The target was the DUF1902 domain-containing protein from Methylobacterium.

Target sequence: MLKFQLRILHRRTTNGGMDTHSEWLTVRTTTEAVAQAEERISQVLAGQAGIGMLSDERDTLIWSVRHDLPKPTDLG

Starting antibody Fv, with VH and VL each numbered sequentially: VH: QVQLVQSGAEVKKPGSSVKVSCKASGGTFSELIIGWVRQAPGQGLEWMGVIIPLIDATDYPQRFQGRVTITADESTATAYMELRSLRSDDTAVYYCARDSGGRHSLFYFAYWGQGTLVTVSS VL: DIQMTQSPSSLSASVGDRVTITCRASDMTTLGFNWYQHKPGEAPKLLIYSNSNLHTGVPSRFSGSGSGTDFTLTINNLQPEDFATYYCQQIRSVPMSFGGGTKVEIK

Backbone model:
């Protein structure tokens, strides 16, 4: 199993500043780590925008994303 | 091409405020991360703060908390940095910088404005 | 806030030399060290991002390395255009911060 650190930079809900959420992911592959990171980013941000950063155990940044708010529901 | 153009030099008295503008061209303004940096004469680069329009948030070093306000106007693609209660040691060249932008990029401040000299003297 | 200690504060070198500049963060492992070159009258120029990646157009004689709290910029085969002040920047935590700078002067 491989370990990756996921950091999510987001708006602090209490005063409008910024906070970083951090957690470890344990997966079999880097592709799986990215997929799991995308799911966790969506869960943690809960519809808000944020910035995700994924690094390996050597602290090498391997992937990042600017997570936008979801597109408006397709009404048409 | 990508360009950041800052407002012109200013001379200010102690106790007043200054607001420096930074107009961005090239790319999508709402996707940028814009930072502000200054350099006083004979000193190194000093980080002043950042605005991330995507998440509608700003952040400032503790020493500037309460004195600096960074804002952005998406309609004009312009960021602003306001420094209040000016002192003579706020005399410096002030730079805006942006990261590369894009969905999967990092905080790489690759593009810099030309700098704005702010002189604070009595 | 993370303090960045950069050393040396200045150095003298000749064209062709190998120079090494170090940067140390005050806290825990930091990710995403950037290195900038700054010459008088010009805006800073990004050299290295995320510890060791060369920014587009930067000569390969520049390299970055390190991990944890200690990071190094190396310039091999120093050229006349490399005489400048160099800064490290941490980007892992907000607020971001710069090292104090290293002035590289011609000997």
């Amino acid at each position: 199993m491989l370990k990756f650190q996921l950091r999510i930079l987001h708006r602090r809900t209490t005063n409008g500043g910024m906070d970083t959420h951090s957690e470890w992911l344990t997966v079999r592959t880097t592709t799986e780590a990215v997929a799991q990171a995308e799911e966790r980013i969506s869960q943690v941000l809960a519809g808000q925008a944020g910035i995700g950063m994924l690094s390996d155990e050597r602290d090498t940044l391997i992937w990042s994303v600017r997570h936008d708010l979801p597109k408006p529901t397709d009404l048409g | 091409q990508v360009q950041l153009v800052q407002s012109g030099a200013e001379v200010k008295k102690p106790g007043s405020s200054v607001k420096v503008s930074c107009k961005a061209s090239g790319g999508t303004f709402s996707e940028l991360i814009i930072g502000w940096v200054r350099q006083a004469p004979g000193q190194g680069l000093e980080w002043m703060g950042v605005i991330i329009p995507l998440i509608d948030a700003t952040d400032y070093p503790q020493r500037f908390q309460g004195r600096v306000t960074i804002t952005a106007d998406e309609s004009t693609a312009t960021a602003y940095m306001e420094l209040r209660s000016l002192r003579s040691d706020d005399t410096a060249v002030y730079y805006c910088a942006r990261d590369s932008g894009g969905r999967h990029s990092l905080f790489y401040f690759a593009y810099w404005g030309q700098g704005t000299l702010v002189t604070v003297s009595s | 806030d993370i303090q960045m200690t950069q050393s040396p504060s200045s150095l003298s070198a000749s064209v062709g030399d190998r120079v090494t500049i170090t940067c140390r963060a005050s806290d825990m492992t930091t990710l995403g060290f950037n290195w900038y070159q700054h010459k008088p009258g010009e805006a800073p120029k990004l050299l290295i991002y995320s510890n060791s990646n060369l920014h587009t157009g930067v000569p390969s004689r520049f390299s970055g390395s390190g991990s944890g709290t200690d990071f190094t910029l190396t310039i091999n085969n120093l050229q006349p255009e490399d005489f400048a002040t160099y800064y490290c920047q941490q980007i892992r935590s907000v607020p971001m911060s710069f090292g104090g700078g290293t002035k590289v002067e011609i000997k």

All structures and changes in binding described here were predicted by computation, and none was measured.

The first mutant combined VH A57T+VL R92K. VH A57 lay against target R11 and M18, and VL R92 sat near the like charge of target R7. With these replacements in the sequence, predicted affinity was lower, and the starting design remained the baseline. The threonine hydrogen-bonded to the G17 backbone but left R11, the lysine found no lasting partner, and VH I52 lost target I51. The new bond apparently did not repay these losses, though either replacement could have been responsible.

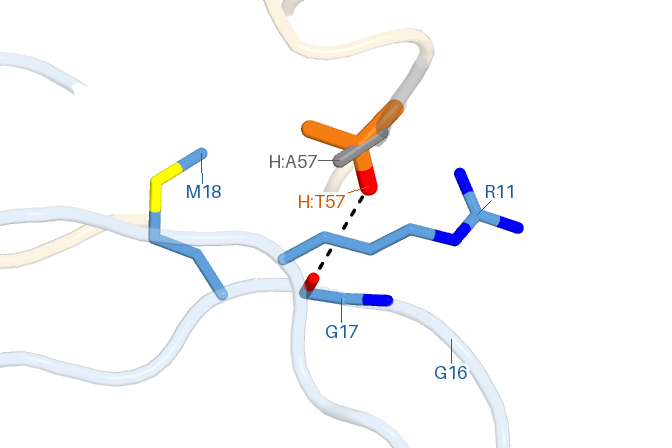
VH A57T near target R11, G16, G17 and M18, with the old side chain gray, the new one orange and target residues blue. Here and below, any dashes link polar atoms that lie close in one sampled model; the text goes by what most predictions agree on, which may be fewer bonds.

Next came VH L106I, in CDR-H3, where the leucine touched target L61. Given this replacement, the model expected improved binding, and the mutant became the baseline. The isoleucine rested against target I51, S64, V65 and R66, while VL V94 gained target L9. The two side chains are isomers, so shape was the likely cause: branching closer to the backbone seemed to fit this stretch of strands better.

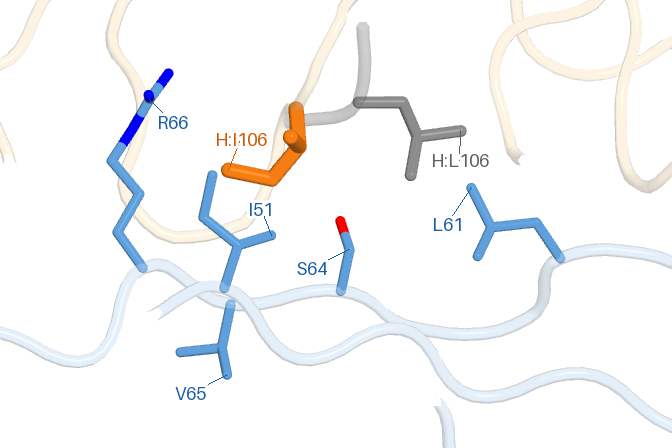
VH L106I with target I51, L61, S64, V65 and R66.

VH A57K+VL L31A altered the alanine beside target R11 and M18 and a leucine that touched target D59. The computed effect on binding was strongly unfavorable, and the baseline stood. The complex could not be modelled reliably, leaving no new contacts to interpret. A long, positive lysine might have been crowded and repelled near R11, but shortening the leucine could also have mattered.

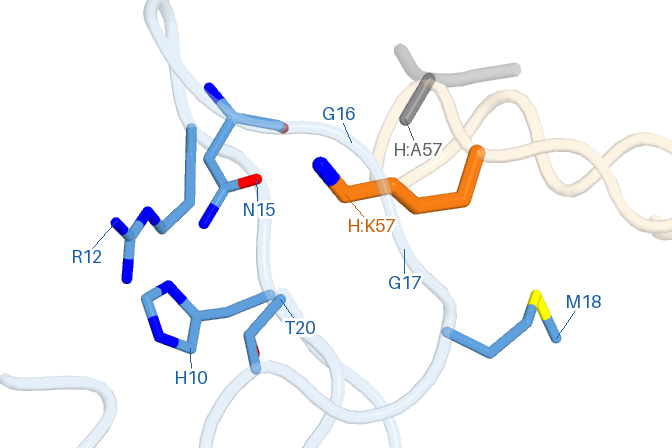
VH A57K amid target H10, R12, G16, G17 and M18.

VH I52F enlarged a CDR-H2 residue that lay between target M18 and I51. With phenylalanine in place, affinity was predicted to fall, and the replacement was dropped. The ring kept those neighbors and reached target L9, but VH I106 shifted from I51, S64 and R66 toward L61. Extra bulk in one loop had probably disturbed the fit of another.

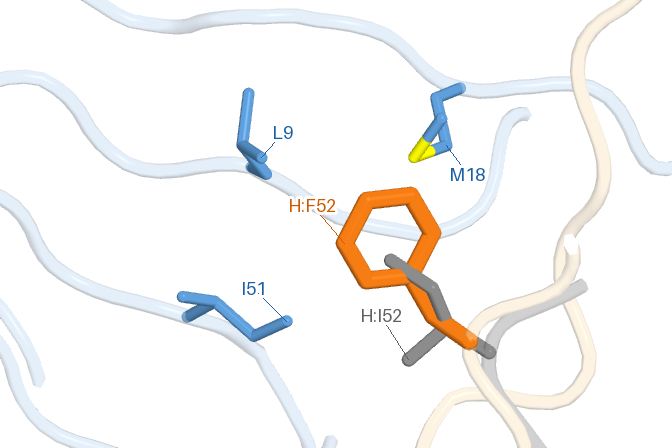
VH I52F with target L9, M18 and I51.

VH S30R+E31R changed adjacent CDR-H1 residues. The serine had no stable contact, and the glutamate used its backbone to hydrogen-bond to target R66. The model expected better binding from this pair, and both were carried forward. Each arginine formed a salt bridge with target D68, and the backbone bond survived, although VH R31 came near the positive target K71. Exchanging a negative charge for positive ones beside an aspartate plausibly explained the gain.

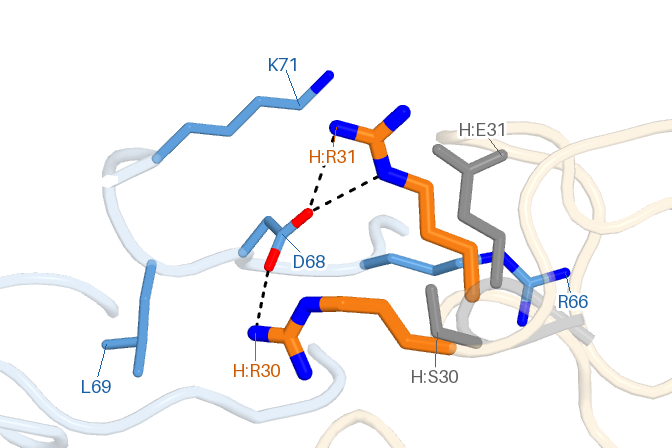
VH S30R+E31R with target R66, D68, L69 and K71.

In VH T58A+D59E, the threonine had shared a backbone hydrogen bond with target G16, and the aspartate had touched target M18. The predicted effect was favorable, and this mutant became the baseline. Alanine preserved the G16 bond, while glutamate formed a salt bridge with target R12 and a hydrogen bond to the M18 backbone. Elsewhere, VH F107 gained target M53, and VH R31 lost its bridge to D68. The longer reach of glutamate was a likely benefit, but neither replacement was tested alone.

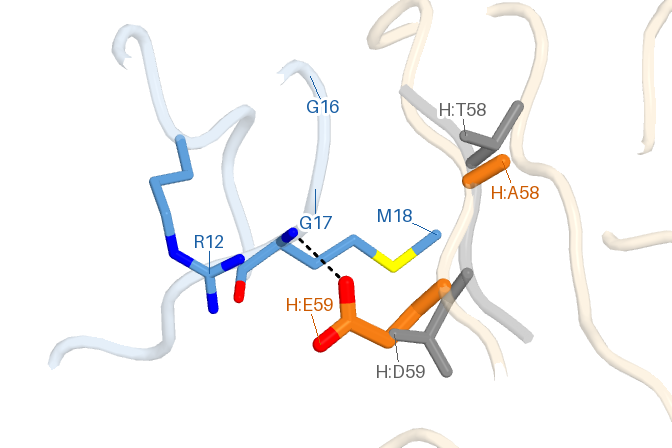
VH T58A+D59E with target R12, G16, G17 and M18.

VH R30S+R31E restored the original CDR-H1, removing the arginine paired with target D68 and the one lying along target R66. Once these replacements were in, modelled affinity was lower, so the arginines stayed. The serine again had no steady partner, and the glutamate kept only the backbone bond to R66. This supported the inference that the surface around D68 preferred positive charge.

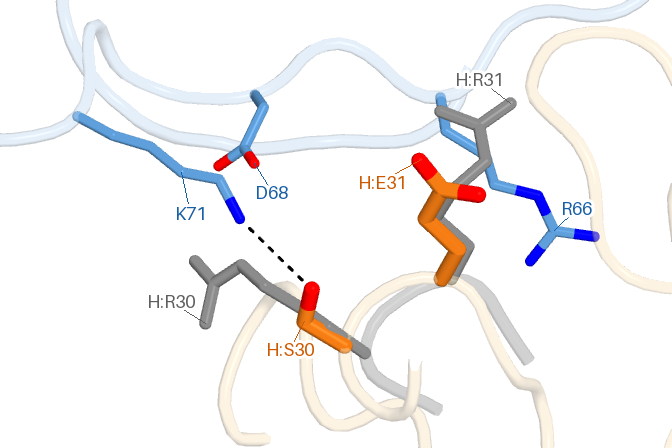
VH R30S+R31E with target R66, D68 and K71.

VH R31H changed only the second arginine, which rested on target R66 and bonded to it through the backbone. The model expected essentially unaltered binding, and the baseline was retained. Histidine kept the backbone bond and added a hydrogen bond to target D68. Arginine thus seemed dispensable at VH 31, at least while VH R30 supplied the salt bridge.

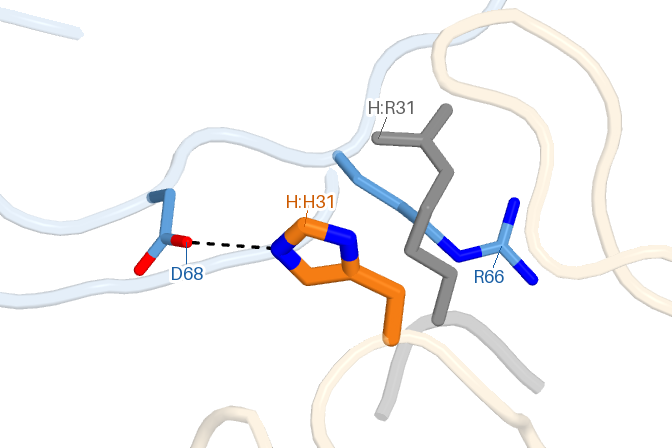
VH R31H with target R66 and D68.

VH L32Q+E59Y replaced a leucine that only grazed target R66 and the glutamate that engaged target R12 and M18. The prediction for this mutant was strongly unfavorable, and it was discarded. Glutamine made no lasting contact, and tyrosine touched M18 without the salt bridge or hydrogen bond. VH I55 also lost target A49 and G50, and VH A57 lost R11. A loosened CDR-H2 was the probable cost, although a polar residue at VH 32 might also have unsettled CDR-H1.

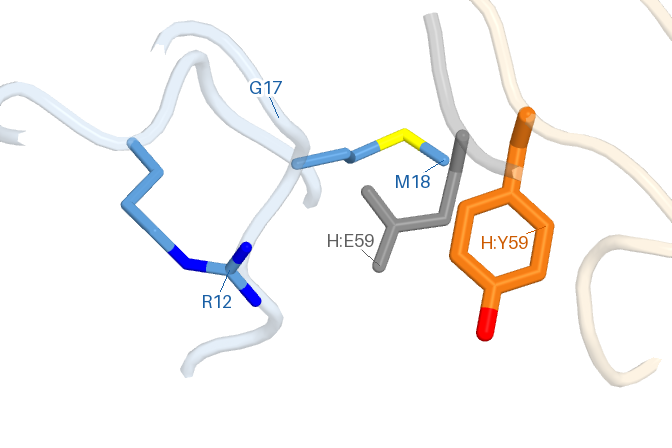
VH E59Y with target R12, G17 and M18.

VL T30V+V94I altered a threonine at the fringe of target D59 and a valine touching target M18. With both in the sequence, predicted affinity was about the same, and neither was kept. Each new residue made the same contact as its predecessor, suggesting that these positions tolerated small changes among branched side chains.

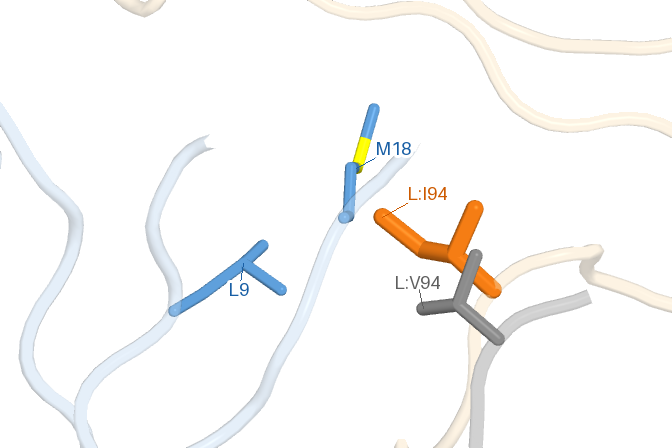
VL V94I with target L9 and M18.

In VH A58K+VL R92L, the alanine had made the backbone bond to target G16. The arginine, though near target R7, formed a salt bridge with target D59 in this baseline. The model expected diminished binding, and the pair was rejected. Lysine kept the G16 bond and leucine reached target M53, but the D59 bridge disappeared, as did the one between VH E59 and target R12. The added nonpolar contact apparently could not make up for the lost charge pairs.

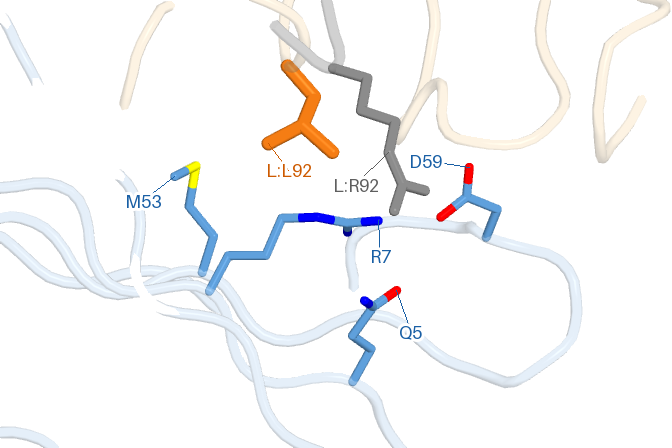
VL R92L with target Q5, R7, M53 and D59.

VH A57I+A58T put branched side chains in place of the alanine against target R11 and M18 and the alanine bonded to target G16. The computed effect was highly unfavorable, leaving the baseline as it was. Isoleucine added contact with G17, but the G16 bond vanished, VH I52 left M18, and VH E59 lost its salt bridge and hydrogen bond. Threonine at VH 58 had allowed the G16 bond earlier, so the bulkier isoleucine was the likelier source of the displacement.

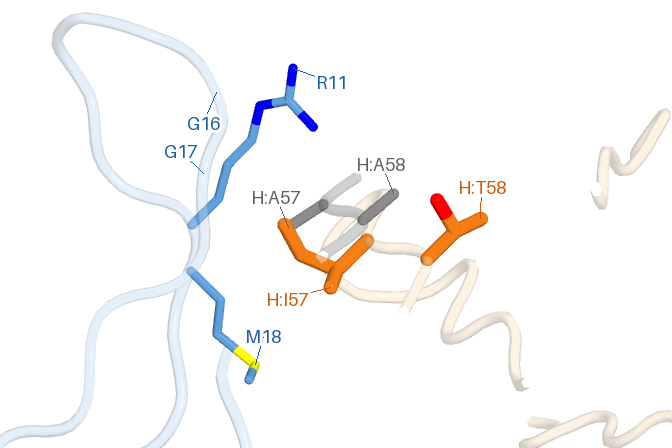
VH A57I+A58T with target R11, G16, G17 and M18.

VH A57I+D99Y again enlarged the alanine beside target R11 and M18, and also replaced the CDR-H3 aspartate that formed a salt bridge with target R66. With this pair, predicted affinity was far lower, and the mutant was set aside. No dependable binding arrangement emerged. Crowding at VH 57 and loss of the charge partner for R66 were both plausible causes, and could not be separated.

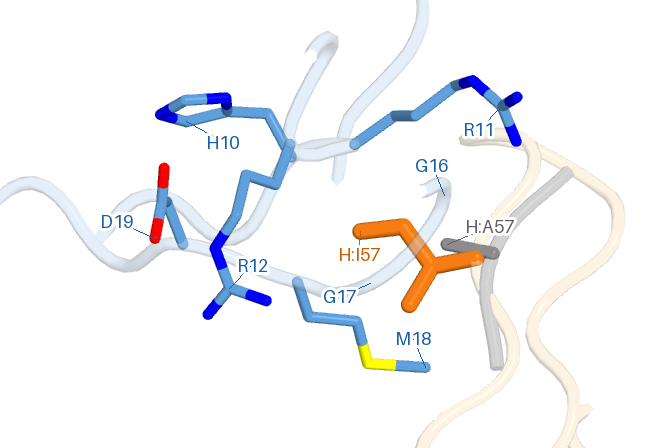
VH A57I, laid onto the baseline's pose, near target R11, R12, G16, G17 and M18.

VH H104K replaced a CDR-H3 histidine that leaned on target W63. The model expected little change in binding, and the histidine stayed. Lysine lay against neighboring I62 instead, while VH I106 gained target L61. One modest contact seemed to have been traded for another, with no particular need for a ring.

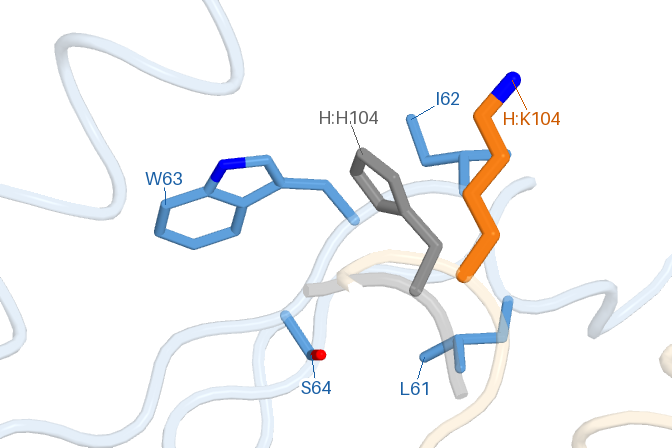
VH H104K with target L61, I62, W63 and S64.

VL L31Y+S50R enlarged residues that only brushed target D59 and L61, respectively. The predicted effect was neutral, and the baseline was unchanged. Tyrosine hydrogen-bonded to target R7 and spread over M53, S55, D59 and L61, and arginine settled against L61. However, VH E59 lost its bridge to target R12 and VH F107 lost M53, so the gains in VL may have been offset in VH.

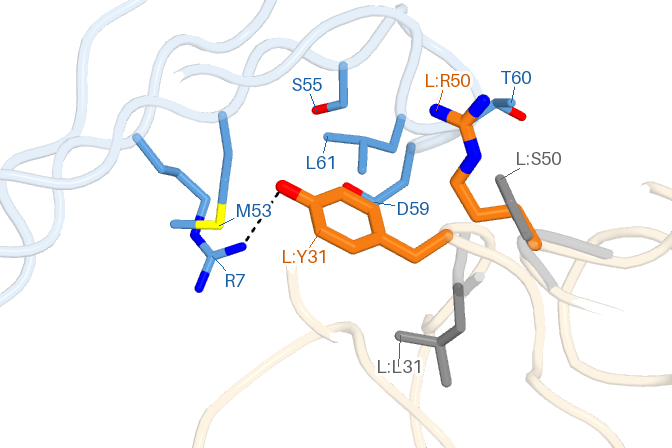
VL L31Y+S50R, with the old binder laid onto the new pose, near target R7, M53, S55, D59 and L61.

VH D56Y+A58H replaced the aspartate that held target R11 by a salt bridge and a backbone hydrogen bond, along with the alanine bonded to target G16. With these in the sequence, modelled affinity was much lower, and neither was adopted. Tyrosine kept the backbone bond and reached target K71 and P72, and histidine added contact with G16. Yet the bridge to R11 was gone, as was the one from VH E59 to R12. Leaving these arginines without acidic partners probably outweighed the new contacts.

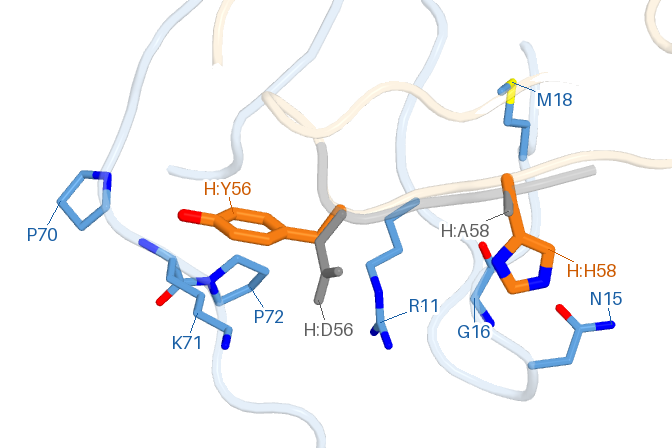
VH D56Y+A58H with target R11, G16, M18, K71 and P72.

The best design was therefore VH S30R+E31R+T58A+D59E+L106I, with VL unchanged. It was predicted to bind far better than the starting design, and its interface was modelled with confidence.

Final sequence: VH: QVQLVQSGAEVKKPGSSVKVSCKASGGTFRRLIIGWVRQAPGQGLEWMGVIIPLIDAAEYPQRFQGRVTITADESTATAYMELRSLRSDDTAVYYCARDSGGRHSIFYFAYWGQGTLVTVSS VL: DIQMTQSPSSLSASVGDRVTITCRASDMTTLGFNWYQHKPGEAPKLLIYSNSNLHTGVPSRFSGSGSGTDFTLTINNLQPEDFATYYCQQIRSVPMSFGGGTKVEIK

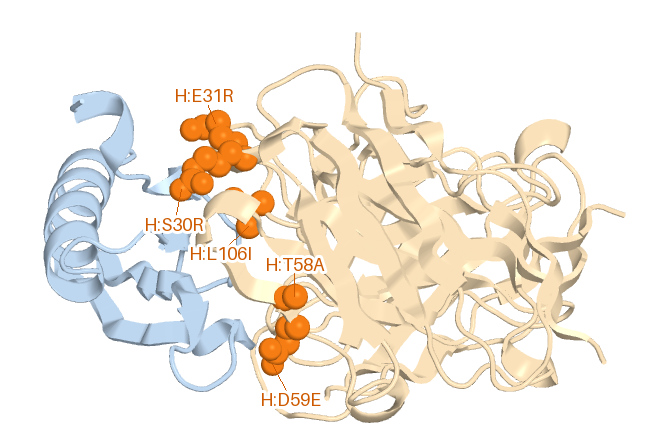
The final complex, with the target pale blue, the binder pale orange and side chains that differ from the start as orange spheres.

Overall, the predictions favored a binder that met the target's exposed charges with opposite ones. That meant acidic residues at VH 56, 59 and 99, facing target R11, R12 and R66, with glutamate providing the reach at VH 59. It also meant positive charge in CDR-H1 for target D68, supplied by VH R30, with arginine or histidine at VH 31. VL R92, paired with target D59, appeared worth keeping. Because the replacements at these charge pairs came two at a time, their individual worth remained uncertain.

Between the charges, the predictions favored closely fitted nonpolar side chains: isoleucine at VH 52 against target M18 and I51, and at VH 106 against I51, M53, S64 and R66. VH L54, I55 and F107 added to this surface, and backbone hydrogen bonds secured target R11, G16, S64 and R66. Alanine was preferred at VH 57, where every mutant with a larger residue was predicted to bind worse, though always alongside another replacement. VH 104 and VL 30, 31, 50 and 94 tolerated the changes tried, without net gain.

The predictions argued against extra bulk at VH 52, 57 and 58, and against exchanging the acidic residues for tyrosine. Larger side chains often touched more of the target, but brought no predicted benefit when established contacts were lost in the process.